# A nanobody against a polymerase beta nucleotidyltransferase domain protein

The target, a polymerase beta nucleotidyltransferase domain-containing protein from Thermococcaceae: MEIEEKIRKALEGHHEIIFAYLHGSFLVTEGFMDIDIAVYVDDSVRDYLEYELSLAVELERMIGKDVDVRVLNDAPPAFRYRAIKGKVILDRDPEVRLNFIERTVWEYLDYEPLERRMREEFLSSIKRV

The starting nanobody, a VHH of 119 residues: QVQLVESGGGLVQPGGSLRLSCAASGFTLSDALLYWVRQAPGKGPEWLSHMGFKEDSIKYTDSVKGRFTISRDNAKNTLYLQMNSLKPDDTAVYYCVAFAVDPIITIYWGQGTQVTVSS

Predicted starting complex, target first:
Amino acid sequence: MEIEEKIRKALEGHHEIIFAYLHGSFLVTEGFMDIDIAVYVDDSVRDYLEYELSLAVELERMIGKDVDVRVLNDAPPAFRYRAIKGKVILDRDPEVRLNFIERTVWEYLDYEPLERRMREEFLSSIKRV
Amino acid sequence: QVQLVESGGGLVQPGGSLRLSCAASGFTLSDALLYWVRQAPGKGPEWLSHMGFKEDSIKYTDSVKGRFTISRDNAKNTLYLQMNSLKPDDTAVYYCVAFAVDPIITIYWGQGTQVTVSS
Repeated sequence: MEIEEKIRKALEGHHEIIFAYLHGSFLVTEGFMDIDIAVYVDDSVRDYLEYELSLAVELERMIGKDVDVRVLNDAPPAFRYRAIKGKVILDRDPEVRLNFIERTVWEYLDYEPLERRMREEFLSSIKRV
Repeated sequence: QVQLVESGGGLVQPGGSLRLSCAASGFTLSDALLYWVRQAPGKGPEWLSHMGFKEDSIKYTDSVKGRFTISRDNAKNTLYLQMNSLKPDDTAVYYCVAFAVDPIITIYWGQGTQVTVSS
């Protein structure tokens, strides 16, 4: 409950955030973990780097752990794909989020060799059974 | 338990037609991003066709555009690929692939169905 819920509540207060994902080592790792948050924002955000740094500082103060924030709006396809494989923690507009997912998966498949994708999915085929 | 089961493959003469089916169980196809992929002997896999969450969100690779048609029957939870004007170069194992997107993205692959185009 604790860390994830604190993050969700903090992000809920940021009305410029349309949806957000929690991803990376926080989901699977014990001990010293980085918390990776990806956000999709509206047009009121002008400078993504400045926004990322400001929000990261705010969240670190609230939860006492290192937080990395990345804006999804202009991120490379590989990063966007990795982020959306994480956990949705805020979704104010499901249609925008689903359209973003569709575009991301499409663009990712154009960038990654499909052979490598098939090999990776074969290795993770436990879910297929 | 999730399954994707392809069927409809077989041997066909050049210029012929086949319809591939992909029956899904354990999830709803309309909640997923859907793909047909093929792998020819000695080649890497080739993405052929995509259907988004809405049935009219459809894309094709150039090599099959105009010849292949992707469609979905939500009542039967089944994805189709209608293949017309088949050529020897279309010989491959054909796979359906589903990206289920909530609560997290999960990718499901069918076992594949063989299509052989030969005179």

The site was largely helical. Its nonpolar and aromatic residues, including Tyr81, Ile84, Leu98, Ile101, Val105, Trp106, Leu109 and Met118, lay among charged ones such as Lys85, Arg97, Glu102 and Glu121. The nanobody met it with all three CDRs and part of its framework. Residues are numbered sequentially along each chain, not by an antibody scheme.

Nothing here was measured: the structures were predicted, and the effect of each replacement was judged from the computed interface. Each design was made from the best one so far, called the baseline, and compared with it.

Design 1. F53Y+D102S+I105L altered the starting nanobody in CDR2 and CDR3. Its Phe53 had packed on target Leu98 and Glu102, Asp102 had formed a salt bridge with target Arg97, and Ile105 had rested on target Ile84 and Lys85. The modelled interaction was essentially unchanged, and the baseline stayed. Tyr53 kept only Leu98, Ser102 grazed Arg97, and Leu105 retained both partners. Opposing effects may have cancelled, but this design alone could not separate them.

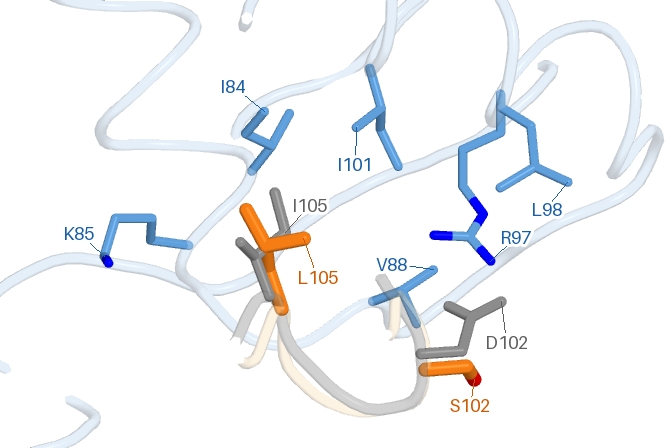
I105L and D102S near target Ile84, Lys85 and Arg97, with old side chains in gray, new ones in orange and target residues in blue. Dashes in these pictures mark polar contacts in a single prediction; the description keeps to bonds found in a majority of the models.

Design 2. F99D put a carboxylate in CDR3 where a phenyl ring had lain against target Tyr81 and Val105. The modelled interaction weakened, and the replacement was dropped. No reliable pose emerged, but a small, charged side chain probably covered this nonpolar surface poorly.

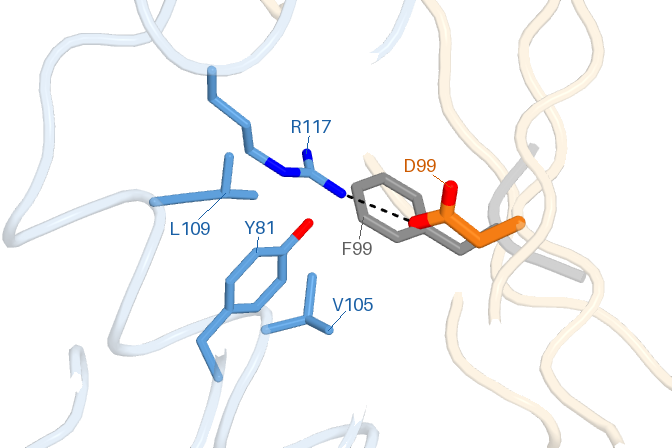
F99D with target Tyr81, Val105, Leu109 and Arg117.

Design 3. G52D added a side chain to a CDR2 glycine that had only brushed target Glu102. The result was a weaker modelled interaction, so glycine stayed. The complex could not be placed with confidence; repulsion between the two carboxylates or strain in the loop are possible causes.

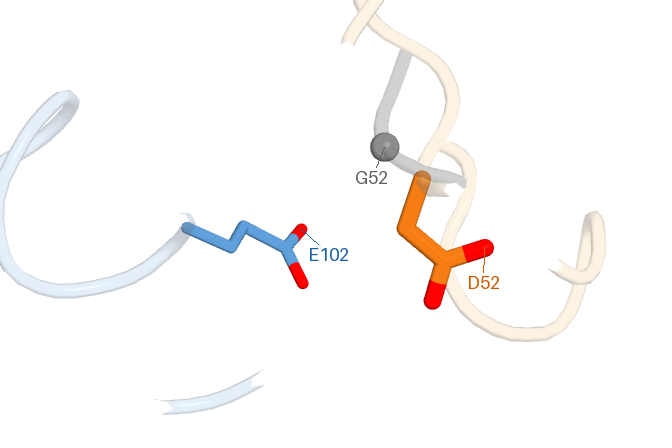
G52D beside target Glu102.

Design 4. L33Y replaced the CDR1 leucine that packed on target Glu102 and Val105. The modelled interaction became weaker, and leucine was retained. The pose was uncertain, though the larger, rigid ring may have fitted badly against the helix.

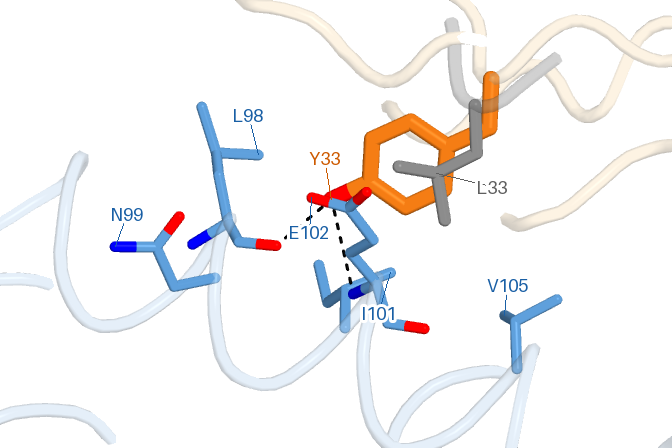
L33Y with target Leu98, Ile101, Glu102 and Val105.

Design 5. I105L was made alone, at the CDR3 position touching target Ile84 and Lys85. The modelled interaction grew stronger, and this design became the baseline. Leu105 kept both contacts and also reached target Tyr81. Leucine branches farther from the backbone than isoleucine, which perhaps let the same nonpolar bulk settle better into the patch.

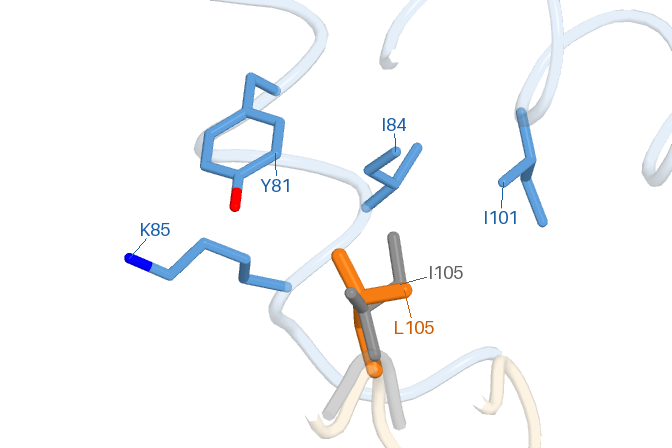
I105L with target Tyr81, Ile84, Lys85 and Ile101.

Design 6. Y35L exchanged a CDR1 tyrosine that, in this baseline, lay on target Val105, Trp106 and Leu109. A stronger modelled interaction followed, and the replacement was carried forward with I105L. Leu35 touched only Trp106, which also gained contact with the nanobody's Leu33 and lost it with Lys59. The smaller side chain may have let CDR1 sit more closely around the target's indole ring.

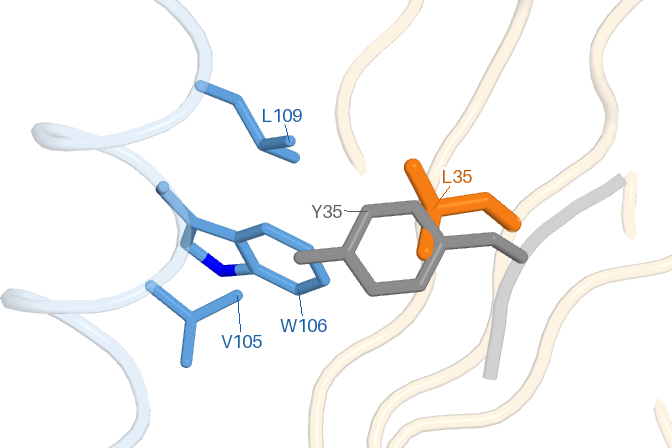
Y35L with target Val105, Trp106 and Leu109.

Design 7. L33W placed a tryptophan where the nanobody's leucine now contacted target Ile101, Glu102, Val105 and Trp106. The modelled interaction became much weaker, and the baseline stood. No dependable pose was obtained, but the bulky indole plausibly exceeded the space among these residues.

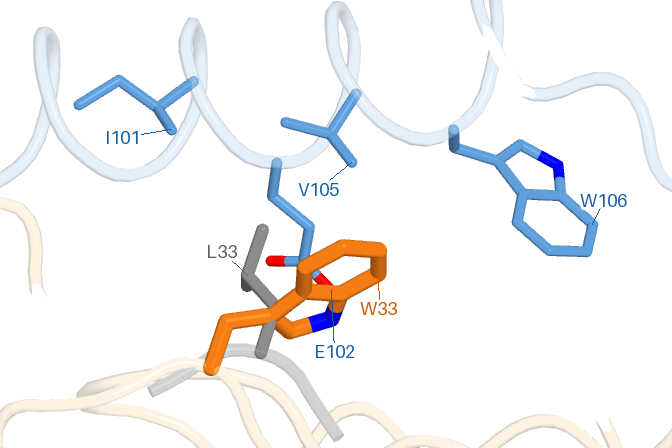
L33W with target Ile101, Glu102, Val105 and Trp106.

Design 8. L33R introduced a long, positive side chain in place of the same leucine, between target Ile101, Glu102, Val105 and Trp106. This greatly weakened the modelled interaction and was not kept. The geometry remained unresolved. Any attraction to Glu102 was presumably outweighed by the cost of fitting a charge into mostly nonpolar surroundings.

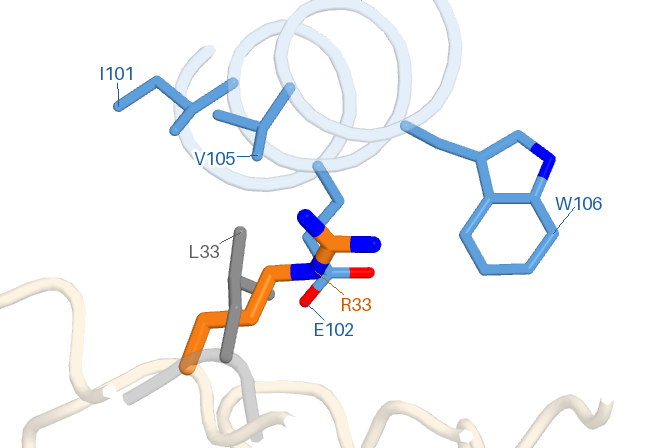
L33R with target Ile101, Glu102, Val105 and Trp106.

Design 9. L33P substituted a compact ring for the leucine spanning target Ile101, Glu102, Val105 and Trp106. The modelled interaction weakened sharply, and proline was discarded. Pro33 reached only Trp106, while the nanobody's Leu35 lost its contact with that residue. Proline was probably too short to fill the space and may also have distorted the backbone.

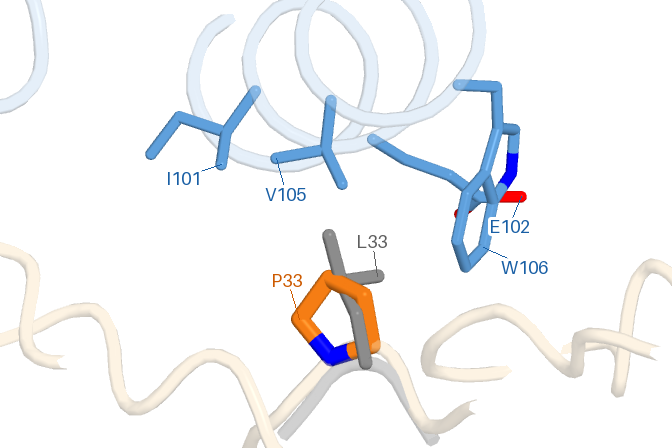
L33P with target Ile101, Glu102, Val105 and Trp106.

Design 10. I107R changed a CDR3 isoleucine that only skimmed target Tyr81 and Glu121. The modelled interaction held about level, leaving the baseline in place. Arg107 packed on Glu121 and formed a salt bridge with it, and framework Trp47 picked up target Leu114. An ion pair at the rim may gain little over the hydration it displaces.

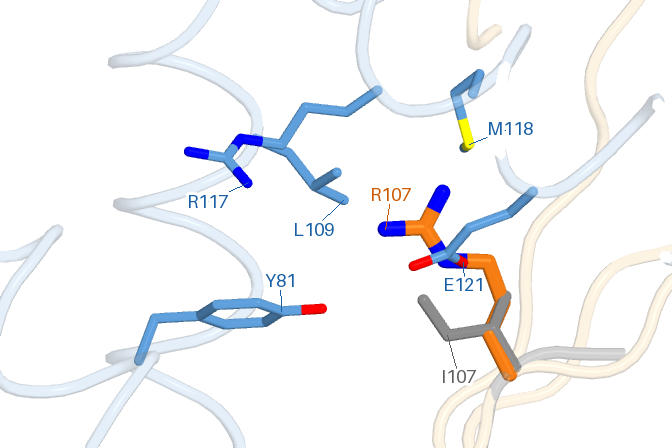
I107R with target Tyr81, Arg117, Met118 and Glu121.

Design 11. L33F put a purely nonpolar ring in place of the leucine touching target Ile101, Glu102, Val105 and Trp106. The modelled interaction was far weaker, and leucine remained. Phe33 kept Glu102 and Val105 but lost the others, and the nanobody's Leu35 also parted from Trp106. Hydrophobicity alone seemed insufficient; the position apparently called for leucine's size and branched shape.

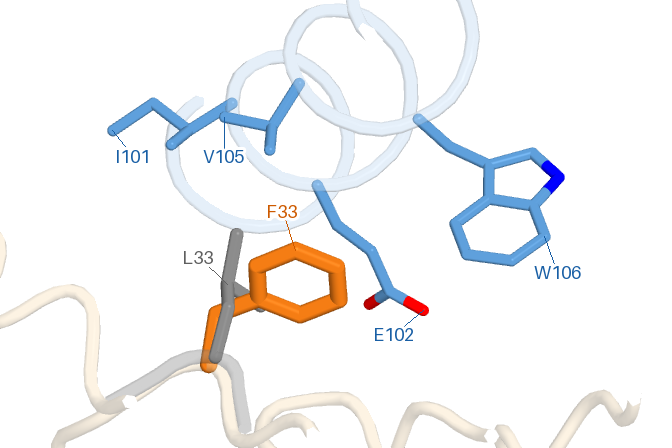
L33F with target Ile101, Glu102, Val105 and Trp106.

Design 12. F53Y added a hydroxyl to the CDR2 ring that packed on target Leu98 and Glu102, at a residue whose backbone also hydrogen-bonded to Glu102. The modelled interaction weakened, so phenylalanine stayed. Tyr53 held Leu98 but lost Glu102, suggesting that accommodating the hydroxyl displaced the residue. A similar cost may have masked the benefit of I105L in design 1.

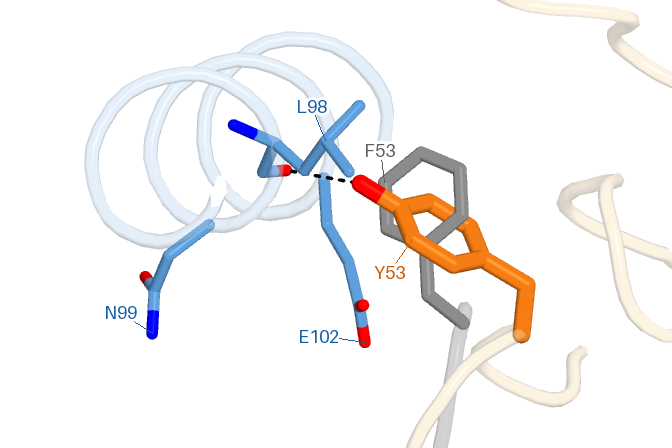
F53Y with target Leu98, Asn99 and Glu102.

Design 13. L105G removed the CDR3 side chain lying on target Tyr81, Ile84 and Lys85. A much weaker modelled interaction resulted, and the replacement was set aside. The nanobody shifted, with Gly105 making backbone hydrogen bonds to the backbone of target Lys85 and Gly86. Its Phe53, Lys59 and Phe99 found new contacts, but Leu33 and Leu35 both left target Trp106. The leucine had probably helped anchor the whole pose.

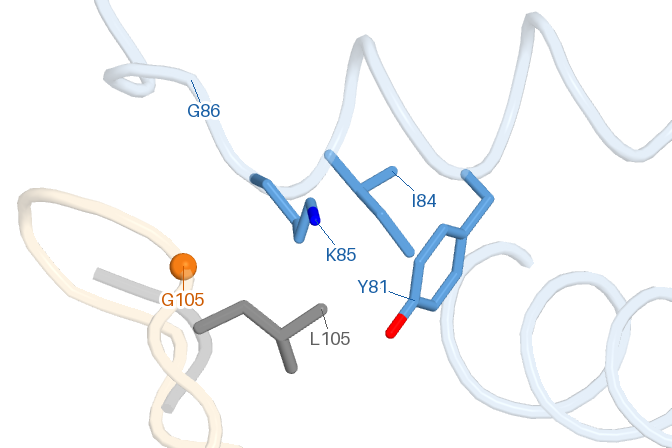
L105G with target Tyr81, Ile84, Lys85 and Gly86.

Design 14. L33Y was repeated on the baseline carrying Y35L+I105L, where the nanobody's Leu33 contacted target Ile101, Glu102, Val105 and Trp106. This time the modelled interaction weakened severely, and tyrosine was again dropped. No trustworthy pose was found. The greater penalty than in design 4 may reflect leucine's fuller engagement here.

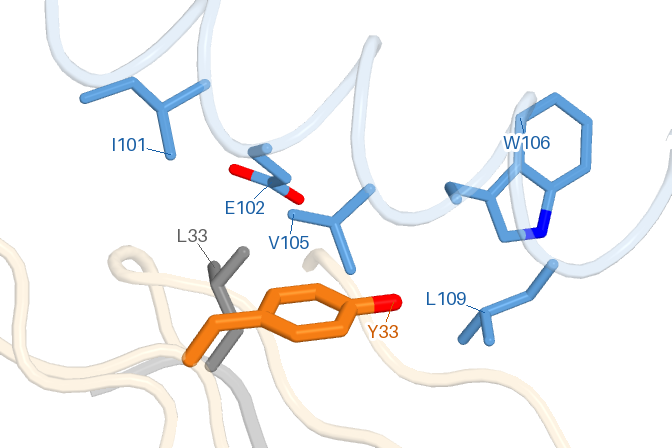
L33Y with target Ile101, Glu102, Val105, Trp106 and Leu109.

Design 15. I107L moved the branch point of the CDR3 residue in light contact with target Tyr81 and Glu121. It made little difference to the modelled interaction and was not adopted. Leu107 grazed target Glu121 and Ser125. Elsewhere, the nanobody's Trp47 met target Leu114 and its Lys59 formed a salt bridge with target Asp110, without evident benefit. Position 107 appeared peripheral and tolerant.

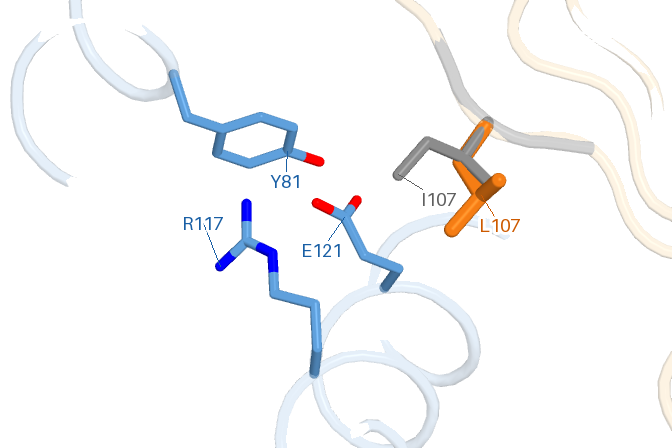
I107L with target Tyr81, Arg117 and Glu121.

Design 16. F99D was revisited, with the nanobody's Phe99 now packing on target Val105 alone. The modelled interaction became far weaker, and the baseline was unchanged. Asp99 formed a salt bridge with target Arg117 but gave up Val105. The ion pair apparently could not make up for the lost nonpolar packing.

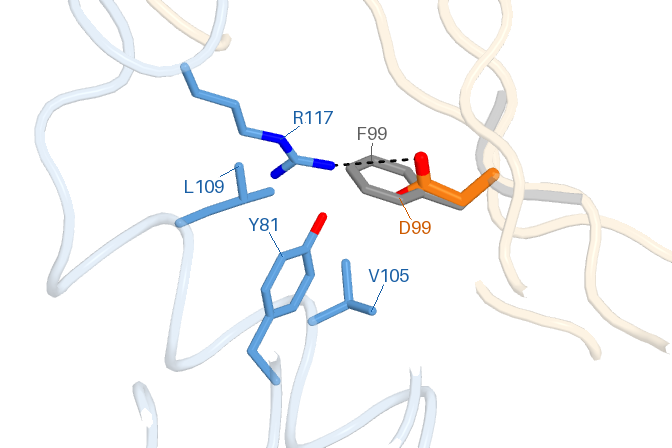
F99D with target Tyr81, Val105, Leu109 and Arg117.

Design 17. D102S, made alone, removed the CDR3 carboxylate paired with target Arg97. The modelled interaction stayed much the same, and aspartate was retained. Ser102 had no persistent contact with the target, so the salt bridge had probably contributed little.

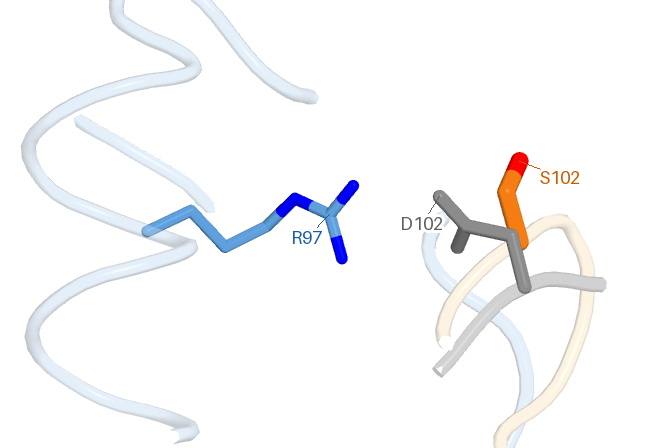
D102S beside target Arg97.

Design 18. L34I+F99W+D102Y combined replacements in CDR1 and CDR3. The nanobody's Leu34 had brushed target Trp106, Phe99 had packed on target Val105, and Asp102 had paired with target Arg97. The modelled interaction strengthened, and all three were kept. Trp99 hydrogen-bonded to Tyr81 and covered Val105 and Leu109, whereas Ile34 only grazed Trp106, and Tyr102 lightly touched Arg97 and Leu98. The nanobody's Leu35 moved from target Trp106 to Leu109, and its Leu105 took over target Ile101 from Val101. An indole offers both a broad face and a hydrogen-bond donor, but none of these replacements was tested alone, so the gain could not be assigned.

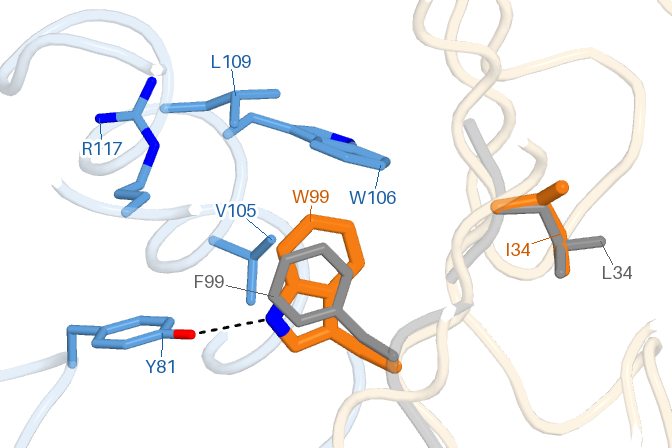
F99W and L34I with target Tyr81, Val105, Trp106 and Leu109.

The best design overall carried L34I+Y35L+F99W+D102Y+I105L. Its interface was predicted with confidence, and its modelled interaction was far stronger than that of the starting nanobody.

The final sequence: QVQLVESGGGLVQPGGSLRLSCAASGFTLSDALILWVRQAPGKGPEWLSHMGFKEDSIKYTDSVKGRFTISRDNAKNTLYLQMNSLKPDDTAVYYCVAWAVYPILTIYWGQGTQVTVSS

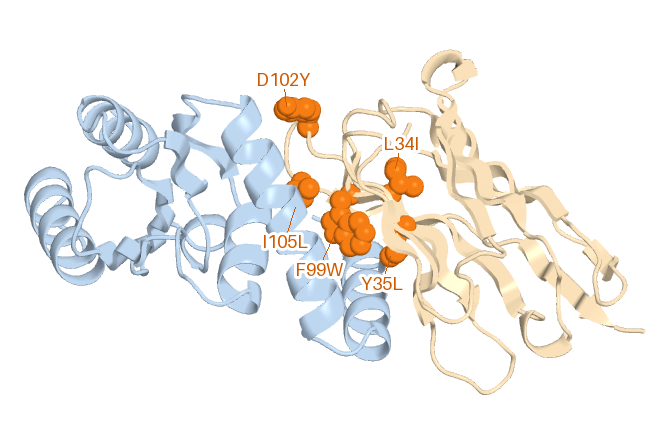
The final complex, with the target in pale blue, the nanobody in pale orange and the side chains that differ from the start as orange spheres.

For this target, the predictions favored well-fitted nonpolar side chains. Nanobody position 33 called for leucine against target Ile101, Glu102, Val105 and Trp106, and tolerated none of the aromatic residues, arginine or proline. Leucine was also preferred to tyrosine at 35, and to isoleucine or glycine at 105, where it rested on target Ile84 and Lys85. Position 99 suited an aromatic ring over target Val105, and position 53 a phenylalanine without the added hydroxyl. Aspartate was best avoided at 52 and 99. Salt bridges from positions 102 and 107 made little predicted difference, so the models favored preserving the fit of the nonpolar core over adding charge pairs around it.